Scientist: The target is a phage gp6-like head-tail connector protein from Aeromonadaceae, and the site is a mostly helical surface with adjoining loops. The binder is a nanobody.

Target sequence: MLLITVAEAKAQCRIEPDEVDEDALLTGLIEAAISHIQSDINKPLVAVGEEGQVLTPALKLAALLLIGHWYTNREAVVTGTIATTLPLAYESLIHPYREIVVG

Starting nanobody: EVQLVESGGGVVQPGGSLRLSCAASGSIEDFLNVYWYRQAAGIERELIATILGSDETYYVDSVKGRFTISRDNSENTMYLQMNSLRAEDTGLYYCAALIKVRGRAEDYWGQGTLVTVSS

Co-folded model of the target and the binder:
Amino acid sequence: MLLITVAEAKAQCRIEPDEVDEDALLTGLIEAAISHIQSDINKPLVAVGEEGQVLTPALKLAALLLIGHWYTNREAVVTGTIATTLPLAYESLIHPYREIVVG
Amino acid sequence: EVQLVESGGGVVQPGGSLRLSCAASGSIEDFLNVYWYRQAAGIERELIATILGSDETYYVDSVKGRFTISRDNSENTMYLQMNSLRAEDTGLYYCAALIKVRGRAEDYWGQGTLVTVSS
């Protein structure tokens, strides 16, 4: 079950692959991004072959957007504002997956 | 201080190609996420392509296989190569980017460049 790896989060945040000082922070940001998206779409995110919403390329991009956004802003407001501002493109990527789509 | 400036728009025949450029002016530390949006008359601006700091790309279905987003970090410039253009691609094209300046990253928008696909 490889939803998003620390290596992928490092690439998004422009962190060198062998720099491990922030691995715990990145792991927390990955977990927070997954949790945020699950809440937004009101469905569990799951690995291929499980019941729930599979992490599609669009949803993976949305998660990486959140991780990078929170990482970049970690020094100023990270504790109080995780969900206050959303990055560009997030809404476009998430919208098709929300449960309340009627049409 | 930091501005994104689009160029490369114009009039082109269906089936033709255009390459849009978007350059960041000013002193920047990093050119992180880059996006292209487009807006047809009377319609909301829509995301059509993005490339993230991780170099992962995304395209909406209507442009996938025809458009290519890229960037040149040494020139602080991003590009949208548009091939096999259709009348439905007509609209105002905006670049946007998450740009890091003096330790802070913020989103910036260009002013837009017009693309008209007409026979």

Colleague: Every structure and outcome here is a prediction, and none comes from an experiment. Numbering runs sequentially along each chain, with no antibody scheme. The target offers hydrophobic residues, including Leu61, Leu65 and Leu88, alongside polar ones such as Gln12 and Arg14.

Scientist: I only have budget for variants that improve binding. Does L98F qualify?

Colleague: It qualifies; predicted binding goes up sharply. In CDR3, Leu98 has no stable contact, whereas Phe98 rests against the target's His69 and Thr72. The larger ring probably spans a gap that leucine leaves open. The binder's Leu32 and Lys100 also reach Thr72, and its Ala105 backbone hydrogen-bonds to target Asn73. This variant becomes the parent for the next trial.

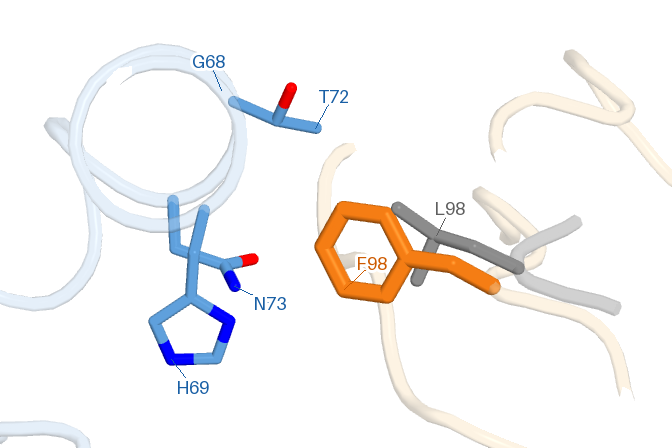
L98F near target His69 and Thr72, with the old side chain gray, the new one orange and target residues blue. Dashes in these pictures mark polar contacts in a single prediction; the discussion ignores those that don't recur across predictions.

Scientist: Gain, loss or no change from F31P with R104N?

Colleague: A predicted gain, and both are carried forward. Their own contacts don't explain it: CDR1 position 31 keeps its backbone hydrogen bond to target Arg14, and CDR3 position 104 still only grazes target Asn73 and Ala76. Proline may stiffen CDR1. Elsewhere, binder Ser54 gains a backbone hydrogen bond with target Ala11, while binder Tyr37 loses its bond to target Ala89.

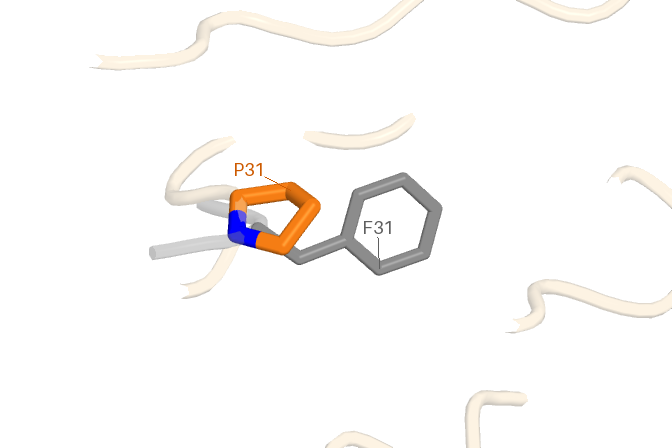
F31P, with no target residue near enough to draw.

Scientist: I'm thinking about Y58M. Worth it?

Colleague: Probably not; binding is predicted to fall steeply. Tyr58 in CDR2 covers the target's Ala58, Leu61 and Leu93, but methionine reaches only Leu61. This patch seems to need a broad ring, which a thin, flexible chain cannot replace. The parent stays, as it does after any loss.

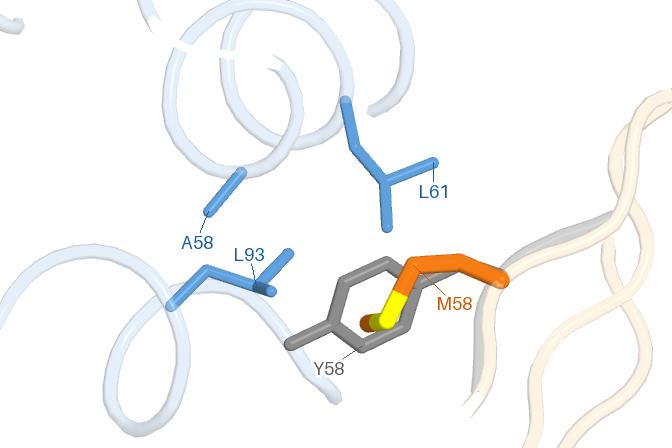
Y58M beside target Ala58, Leu61 and Leu93.

Scientist: Characterise the effect of D30L with Y58M on binding.

Colleague: Very unfavourable, as modelled. In the parent, CDR1's Asp30 just brushes target Arg14, and Tyr58 covers its hydrophobic patch. The variant has no reliable placement, so its contacts are unknown, but D30L evidently doesn't rescue Y58M.

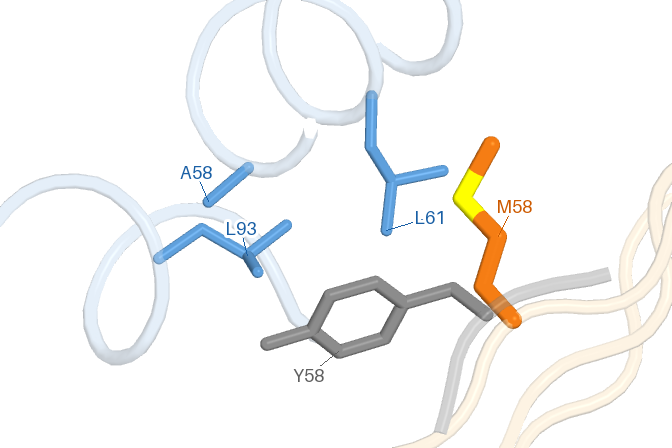
Y58M laid onto the parent's pose, near target Ala58, Leu61 and Leu93.

Scientist: True or false: L52D with S54T would outperform the parent.

Colleague: False, it is predicted to underperform badly. CDR2's Leu52 nestles among the target's Gln12, Leu61, Leu64 and Leu65, while aspartate keeps only Leu61. Thr54 touches target Ala11 and Gln12 but lacks serine's backbone bond to Ala11. Burying a charge among leucines is a likely cost, though the trial doesn't separate the mutations.

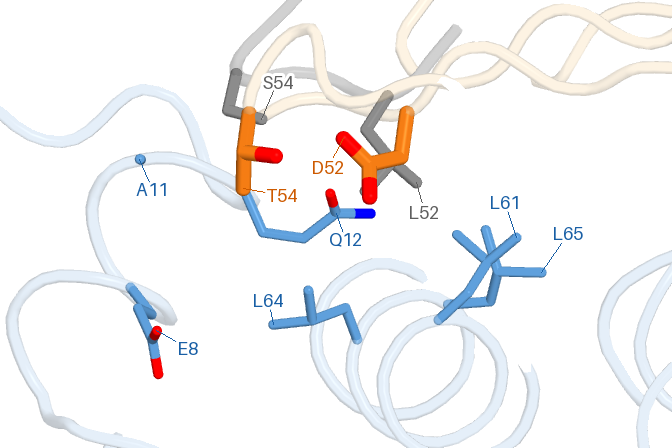
L52D and S54T among target Ala11, Gln12, Leu61, Leu64 and Leu65.

Scientist: Does N33V with F98L earn a place in my budget?

Colleague: It doesn't; predicted binding goes far down. CDR1's Asn33 hydrogen-bonds to target Gln12 and leans on Leu65, and valine's side chain cannot make that bond. F98L also removes the ring that meets target His69 and Thr72. Where the new residues sit is uncertain.

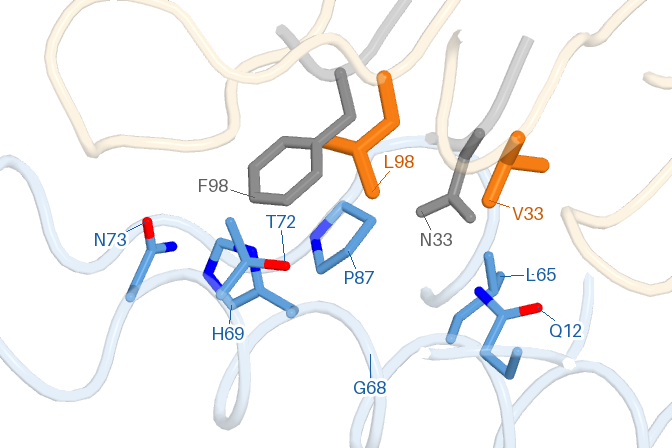
F98L and N33V with target Gln12, Leu65, His69 and Thr72.

Scientist: Gain, loss or no change from L32N, Y35D and G53A?

Colleague: A large predicted loss. In CDR1, Leu32 touches target Arg14 and Gly68; asparagine gives up Arg14 but hydrogen-bonds to Gln12, Gly68 and Thr72. Tyr35 lies across target Leu65, Leu88 and Ala89, a surface that aspartate hardly reaches. In CDR2, Ala53 trades glycine's backbone bonds to target Gln12 and Arg14 for packing. The new polar contacts apparently cannot repay what is lost, which includes binder Asn33's bond to Gln12.

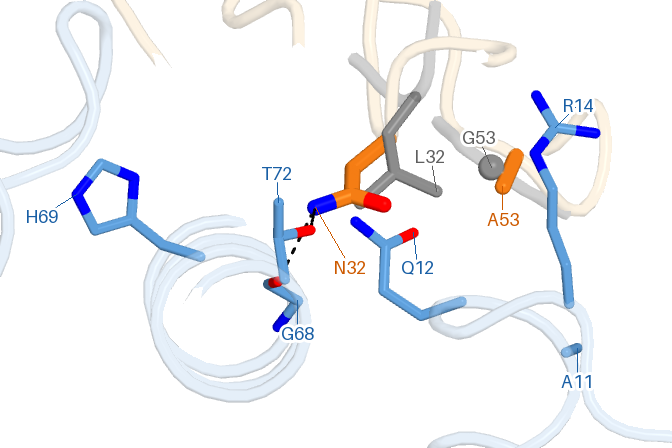
L32N and G53A near target Gln12, Arg14, Gly68 and Thr72.

Scientist: Would N33M with G53V be worth making?

Colleague: Probably not; much weaker binding is expected, and the modelled pose is too uncertain to read. In the parent, Asn33 and Gly53 both hydrogen-bond to target Gln12. Methionine lacks asparagine's amide, and the combined bulk may crowd that corner.

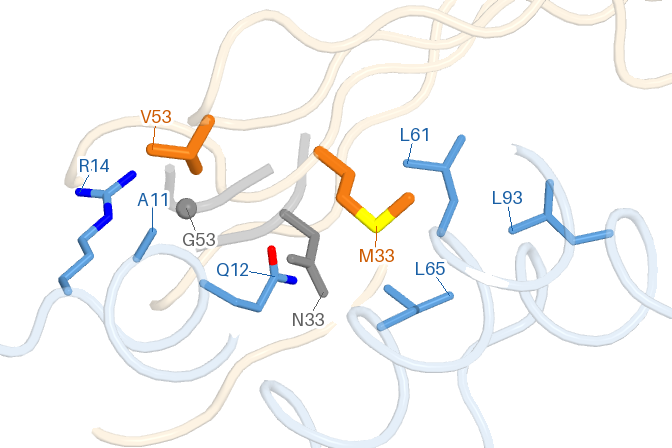
N33M and G53V near target Gln12, Arg14 and Leu65.

Scientist: How would you characterise N33P with G53A?

Colleague: Unfavourable: predicted binding suffers greatly. The same partners of target Gln12 change, again with no dependable pose. Proline at 33 has neither a side-chain amide nor a backbone NH, so it could both remove a bond and distort CDR1.

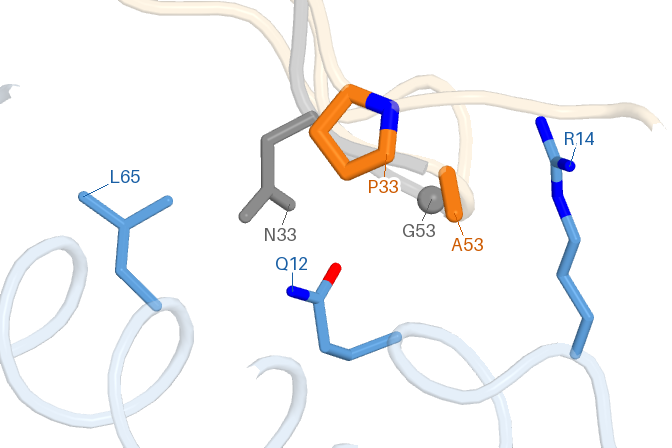
G53A and N33P laid onto the parent's pose, beside target Gln12, Arg14 and Leu65.

Scientist: True or false: N33D alone would beat the parent.

Colleague: False, it is predicted to underperform. Aspartate keeps both the hydrogen bond to target Gln12 and the contact with Leu65, so these don't explain the drop. A negative charge beside that leucine may be costly, and binder Ser54 also loses its backbone bond with target Ala11.

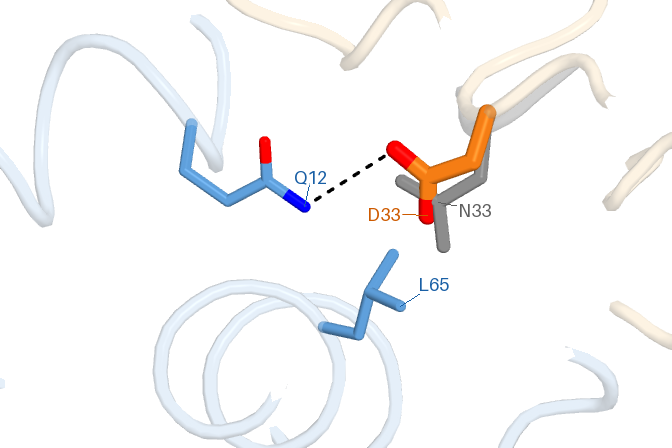
N33D beside target Gln12 and Leu65.

Scientist: I can only pay for improvements. Do L32F, G53A and D107I together qualify?

Colleague: They don't; computed binding drops sharply, with no trustworthy pose. In the parent, Leu32 and Gly53 both meet target Arg14, while CDR3's Asp107 touches target Leu88 and hydrogen-bonds to its backbone. Isoleucine's side chain cannot supply such a bond, although any of the mutations could contribute.

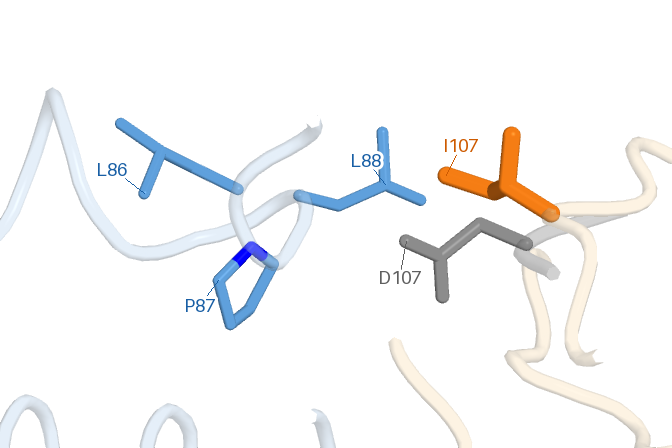
D107I laid onto the parent's pose, near target Leu86, Pro87 and Leu88.

Scientist: Y35G with L52Q: gain, loss or no change?

Colleague: A heavy predicted loss. Between them, Tyr35 and Leu52 cover the target's Leu61, Leu64, Leu65 and Leu88. The new contacts can't be assigned, but deleting a ring and making the leucine polar probably strips away much of that hydrophobic cover.

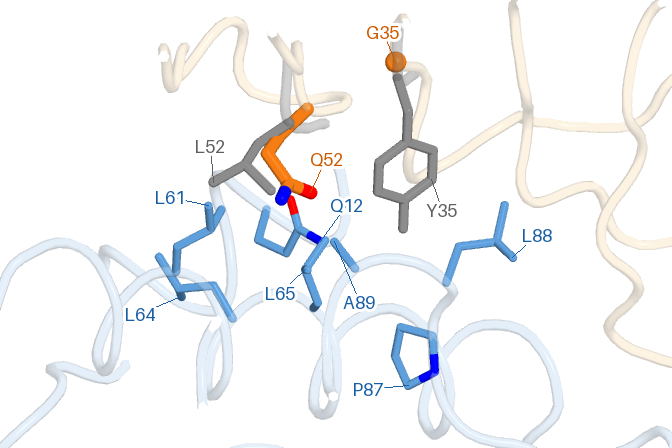
L52Q and Y35G laid onto the parent's pose, with target Leu61, Leu64, Leu65 and Leu88.

Scientist: I'm considering D107W by itself. Worth it?

Colleague: Probably not; binding is predicted to fall a long way, and the variant finds no convincing placement. Tryptophan replaces the small carboxylate that bonds to the backbone of target Leu88. Losing that bond, adding bulk against the loop, or both could be responsible.

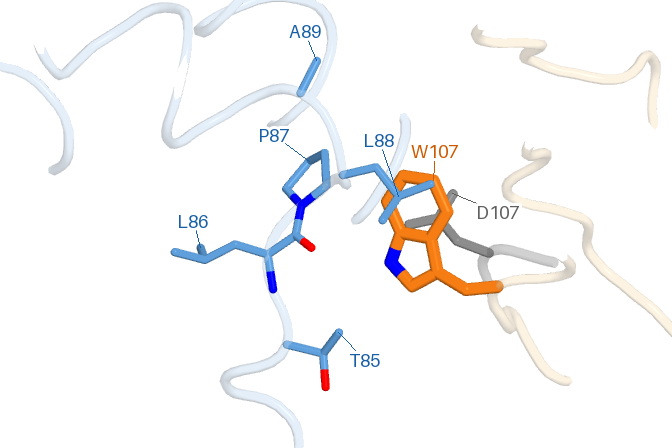
D107W laid onto the parent's pose, beside target Leu86, Pro87 and Leu88.

Scientist: Characterise the combination of T50M, L52F and A105L.

Colleague: Strongly unfavourable for predicted binding. In the parent, CDR2's Thr50 and Leu52 both sit against target Leu61, while CDR3's Ala105 touches target Thr72 and bonds to Asn73. Each replacement is larger, so crowding is plausible, but there is no firm pose to confirm it.

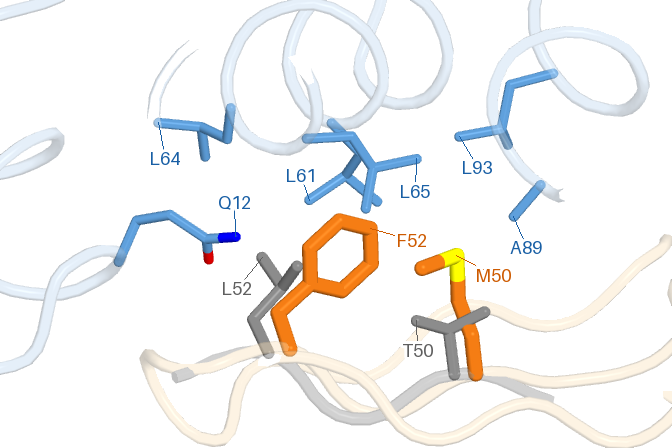
L52F and T50M near target Leu61, Leu64, Leu65 and Leu93.

Scientist: True or false: G53A with F98V would bind better than the parent.

Colleague: False, it is expected to bind far worse, and its geometry is unresolved. Gly53 bonds to target Gln12 and Arg14 in the parent, and Phe98 meets target His69 and Thr72. Valine is probably too short to stand in for the ring, as leucine seems to be, though alanine's share is unknown.

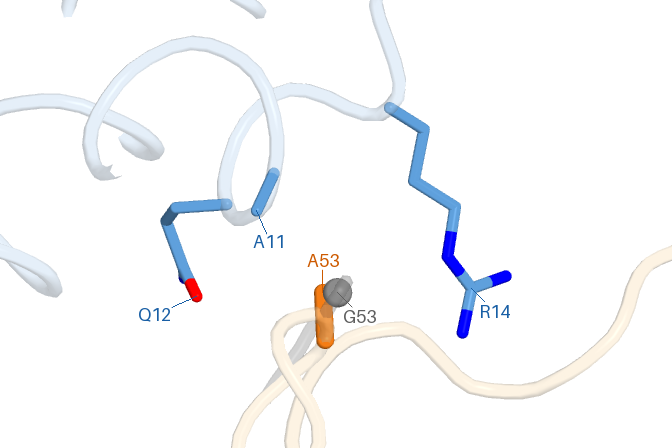
G53A beside target Ala11, Gln12 and Arg14.

Scientist: On the same budget, does a variant with D30E, G53P and Y58W qualify?

Colleague: It qualifies; predicted binding goes up, making this the new parent. Where Asp30 only skims target Arg14, the longer Glu30 forms a salt bridge. Pro53 presses against target Gln12 and Arg14 in place of glycine's backbone bonds, so glycine isn't essential there. Trp58 keeps tyrosine's contacts and extends to target Pro57, consistent with that patch favouring a broad ring. Some contacts go, including binder Pro31's backbone bond to Arg14, and no single mutation can take the credit.

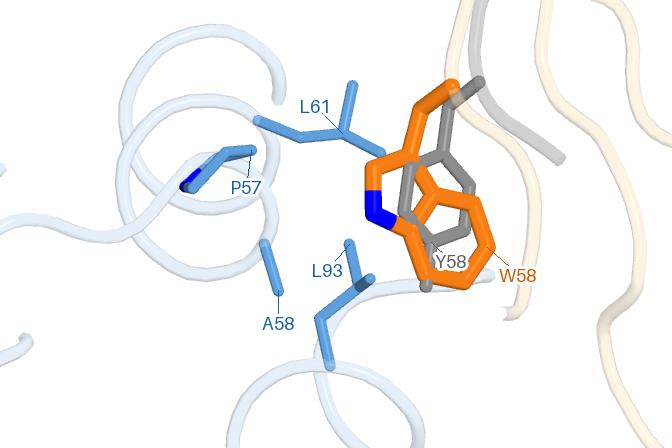
Y58W with target Pro57, Ala58, Leu61 and Leu93.

Scientist: Gain, loss or no change from L52F, P53Y and W58Y?

Colleague: A loss, predicted to be large. Phe52 keeps target Leu61 but swaps Leu64 for Leu65, which the binder's Asn33 and Tyr35 no longer touch. Tyr53 holds target Arg14, adding a backbone bond, but leaves Gln12, and Tyr58 gives up target Pro57 and Ala58. The ring at 52 may displace its neighbours while the smaller ring at 58 covers less.

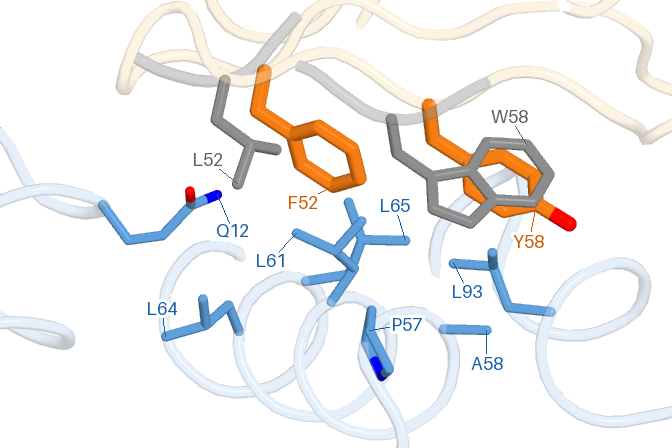
W58Y and L52F among target Pro57, Ala58, Leu61, Leu64 and Leu65.

Scientist: What about K100Y with G103H? Worth it?

Colleague: Probably not; a steep fall in binding is predicted. In the parent's CDR3, Lys100 lies against target Thr72, and Gly103 is only just in reach of it. Added rings might crowd this edge or reshape the loop, but without a credible pose the cause stays open.

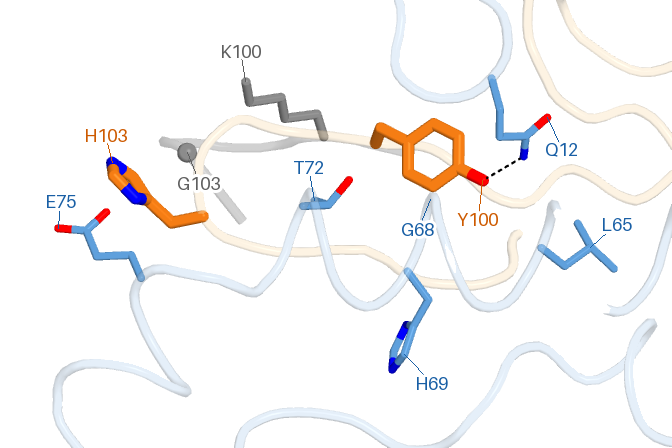
K100Y and G103H near target His69, Thr72 and Glu75.

Scientist: Characterise the effect of Y35M with P53N.

Colleague: Unfavourable: modelled binding suffers. Asn53 keeps proline's packing against target Gln12 and Arg14 and adds hydrogen bonds to both. Met35, however, retains only target Leu88, losing tyrosine's Leu65 and Ala89. Extra polar bonds again seem unable to offset the missing ring, although neither mutation is tried alone.

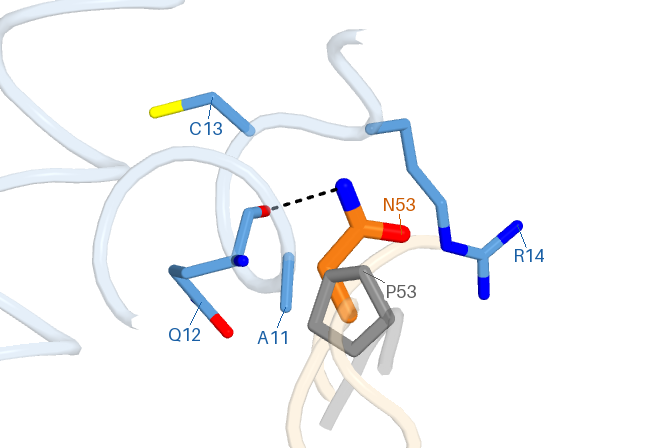
P53N beside target Ala11, Gln12, Cys13 and Arg14.

Scientist: Which design comes out best overall?

Colleague: The one carrying D30E, F31P, G53P, Y58W, L98F and R104N. It is predicted to bind far better than the starting nanobody, and its interface is modelled with confidence.

Final sequence: EVQLVESGGGVVQPGGSLRLSCAASGSIEEPLNVYWYRQAAGIERELIATILPSDETWYVDSVKGRFTISRDNSENTMYLQMNSLRAEDTGLYYCAAFIKVRGNAEDYWGQGTLVTVSS

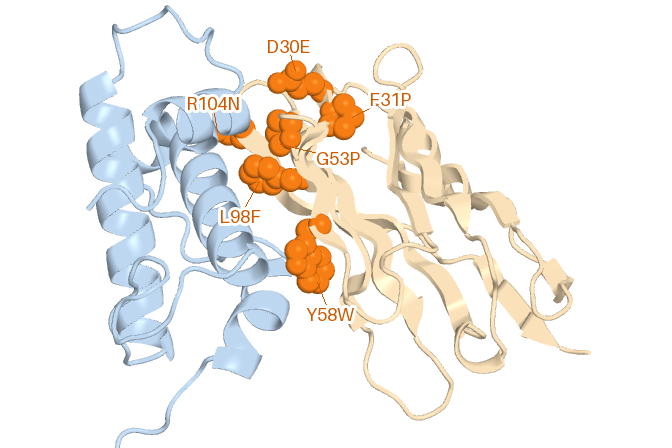
The whole final complex, with the target pale blue, the binder pale orange and side chains that differ from the start as orange spheres.

Scientist: So what does this target want from a binder?

Colleague: The predictions favour aromatic rings in particular places. The clearest cases are Phe98 against target His69 and Thr72, and a ring at 58 over target Ala58, Leu61 and Leu93, with tryptophan in the best design. Combined mutations also point to keeping Tyr35 and Leu52 on the target's leucines.

Around that core, they favour a neutral Asn33 for target Gln12 and a small, polar Asp107 for the backbone of target Leu88. Glu30 and Pro53 appear to suit the corner around target Arg14, though their support comes only jointly with Trp58.

They disfavour methionine at 58, aspartate at 33 and tryptophan at 107, along with combinations that remove the ring at 35 or 98, or make 52 polar or aromatic. Extra bulk is no general remedy, and the variants that gain hydrogen bonds while giving up Tyr35's packing are still predicted to bind less well.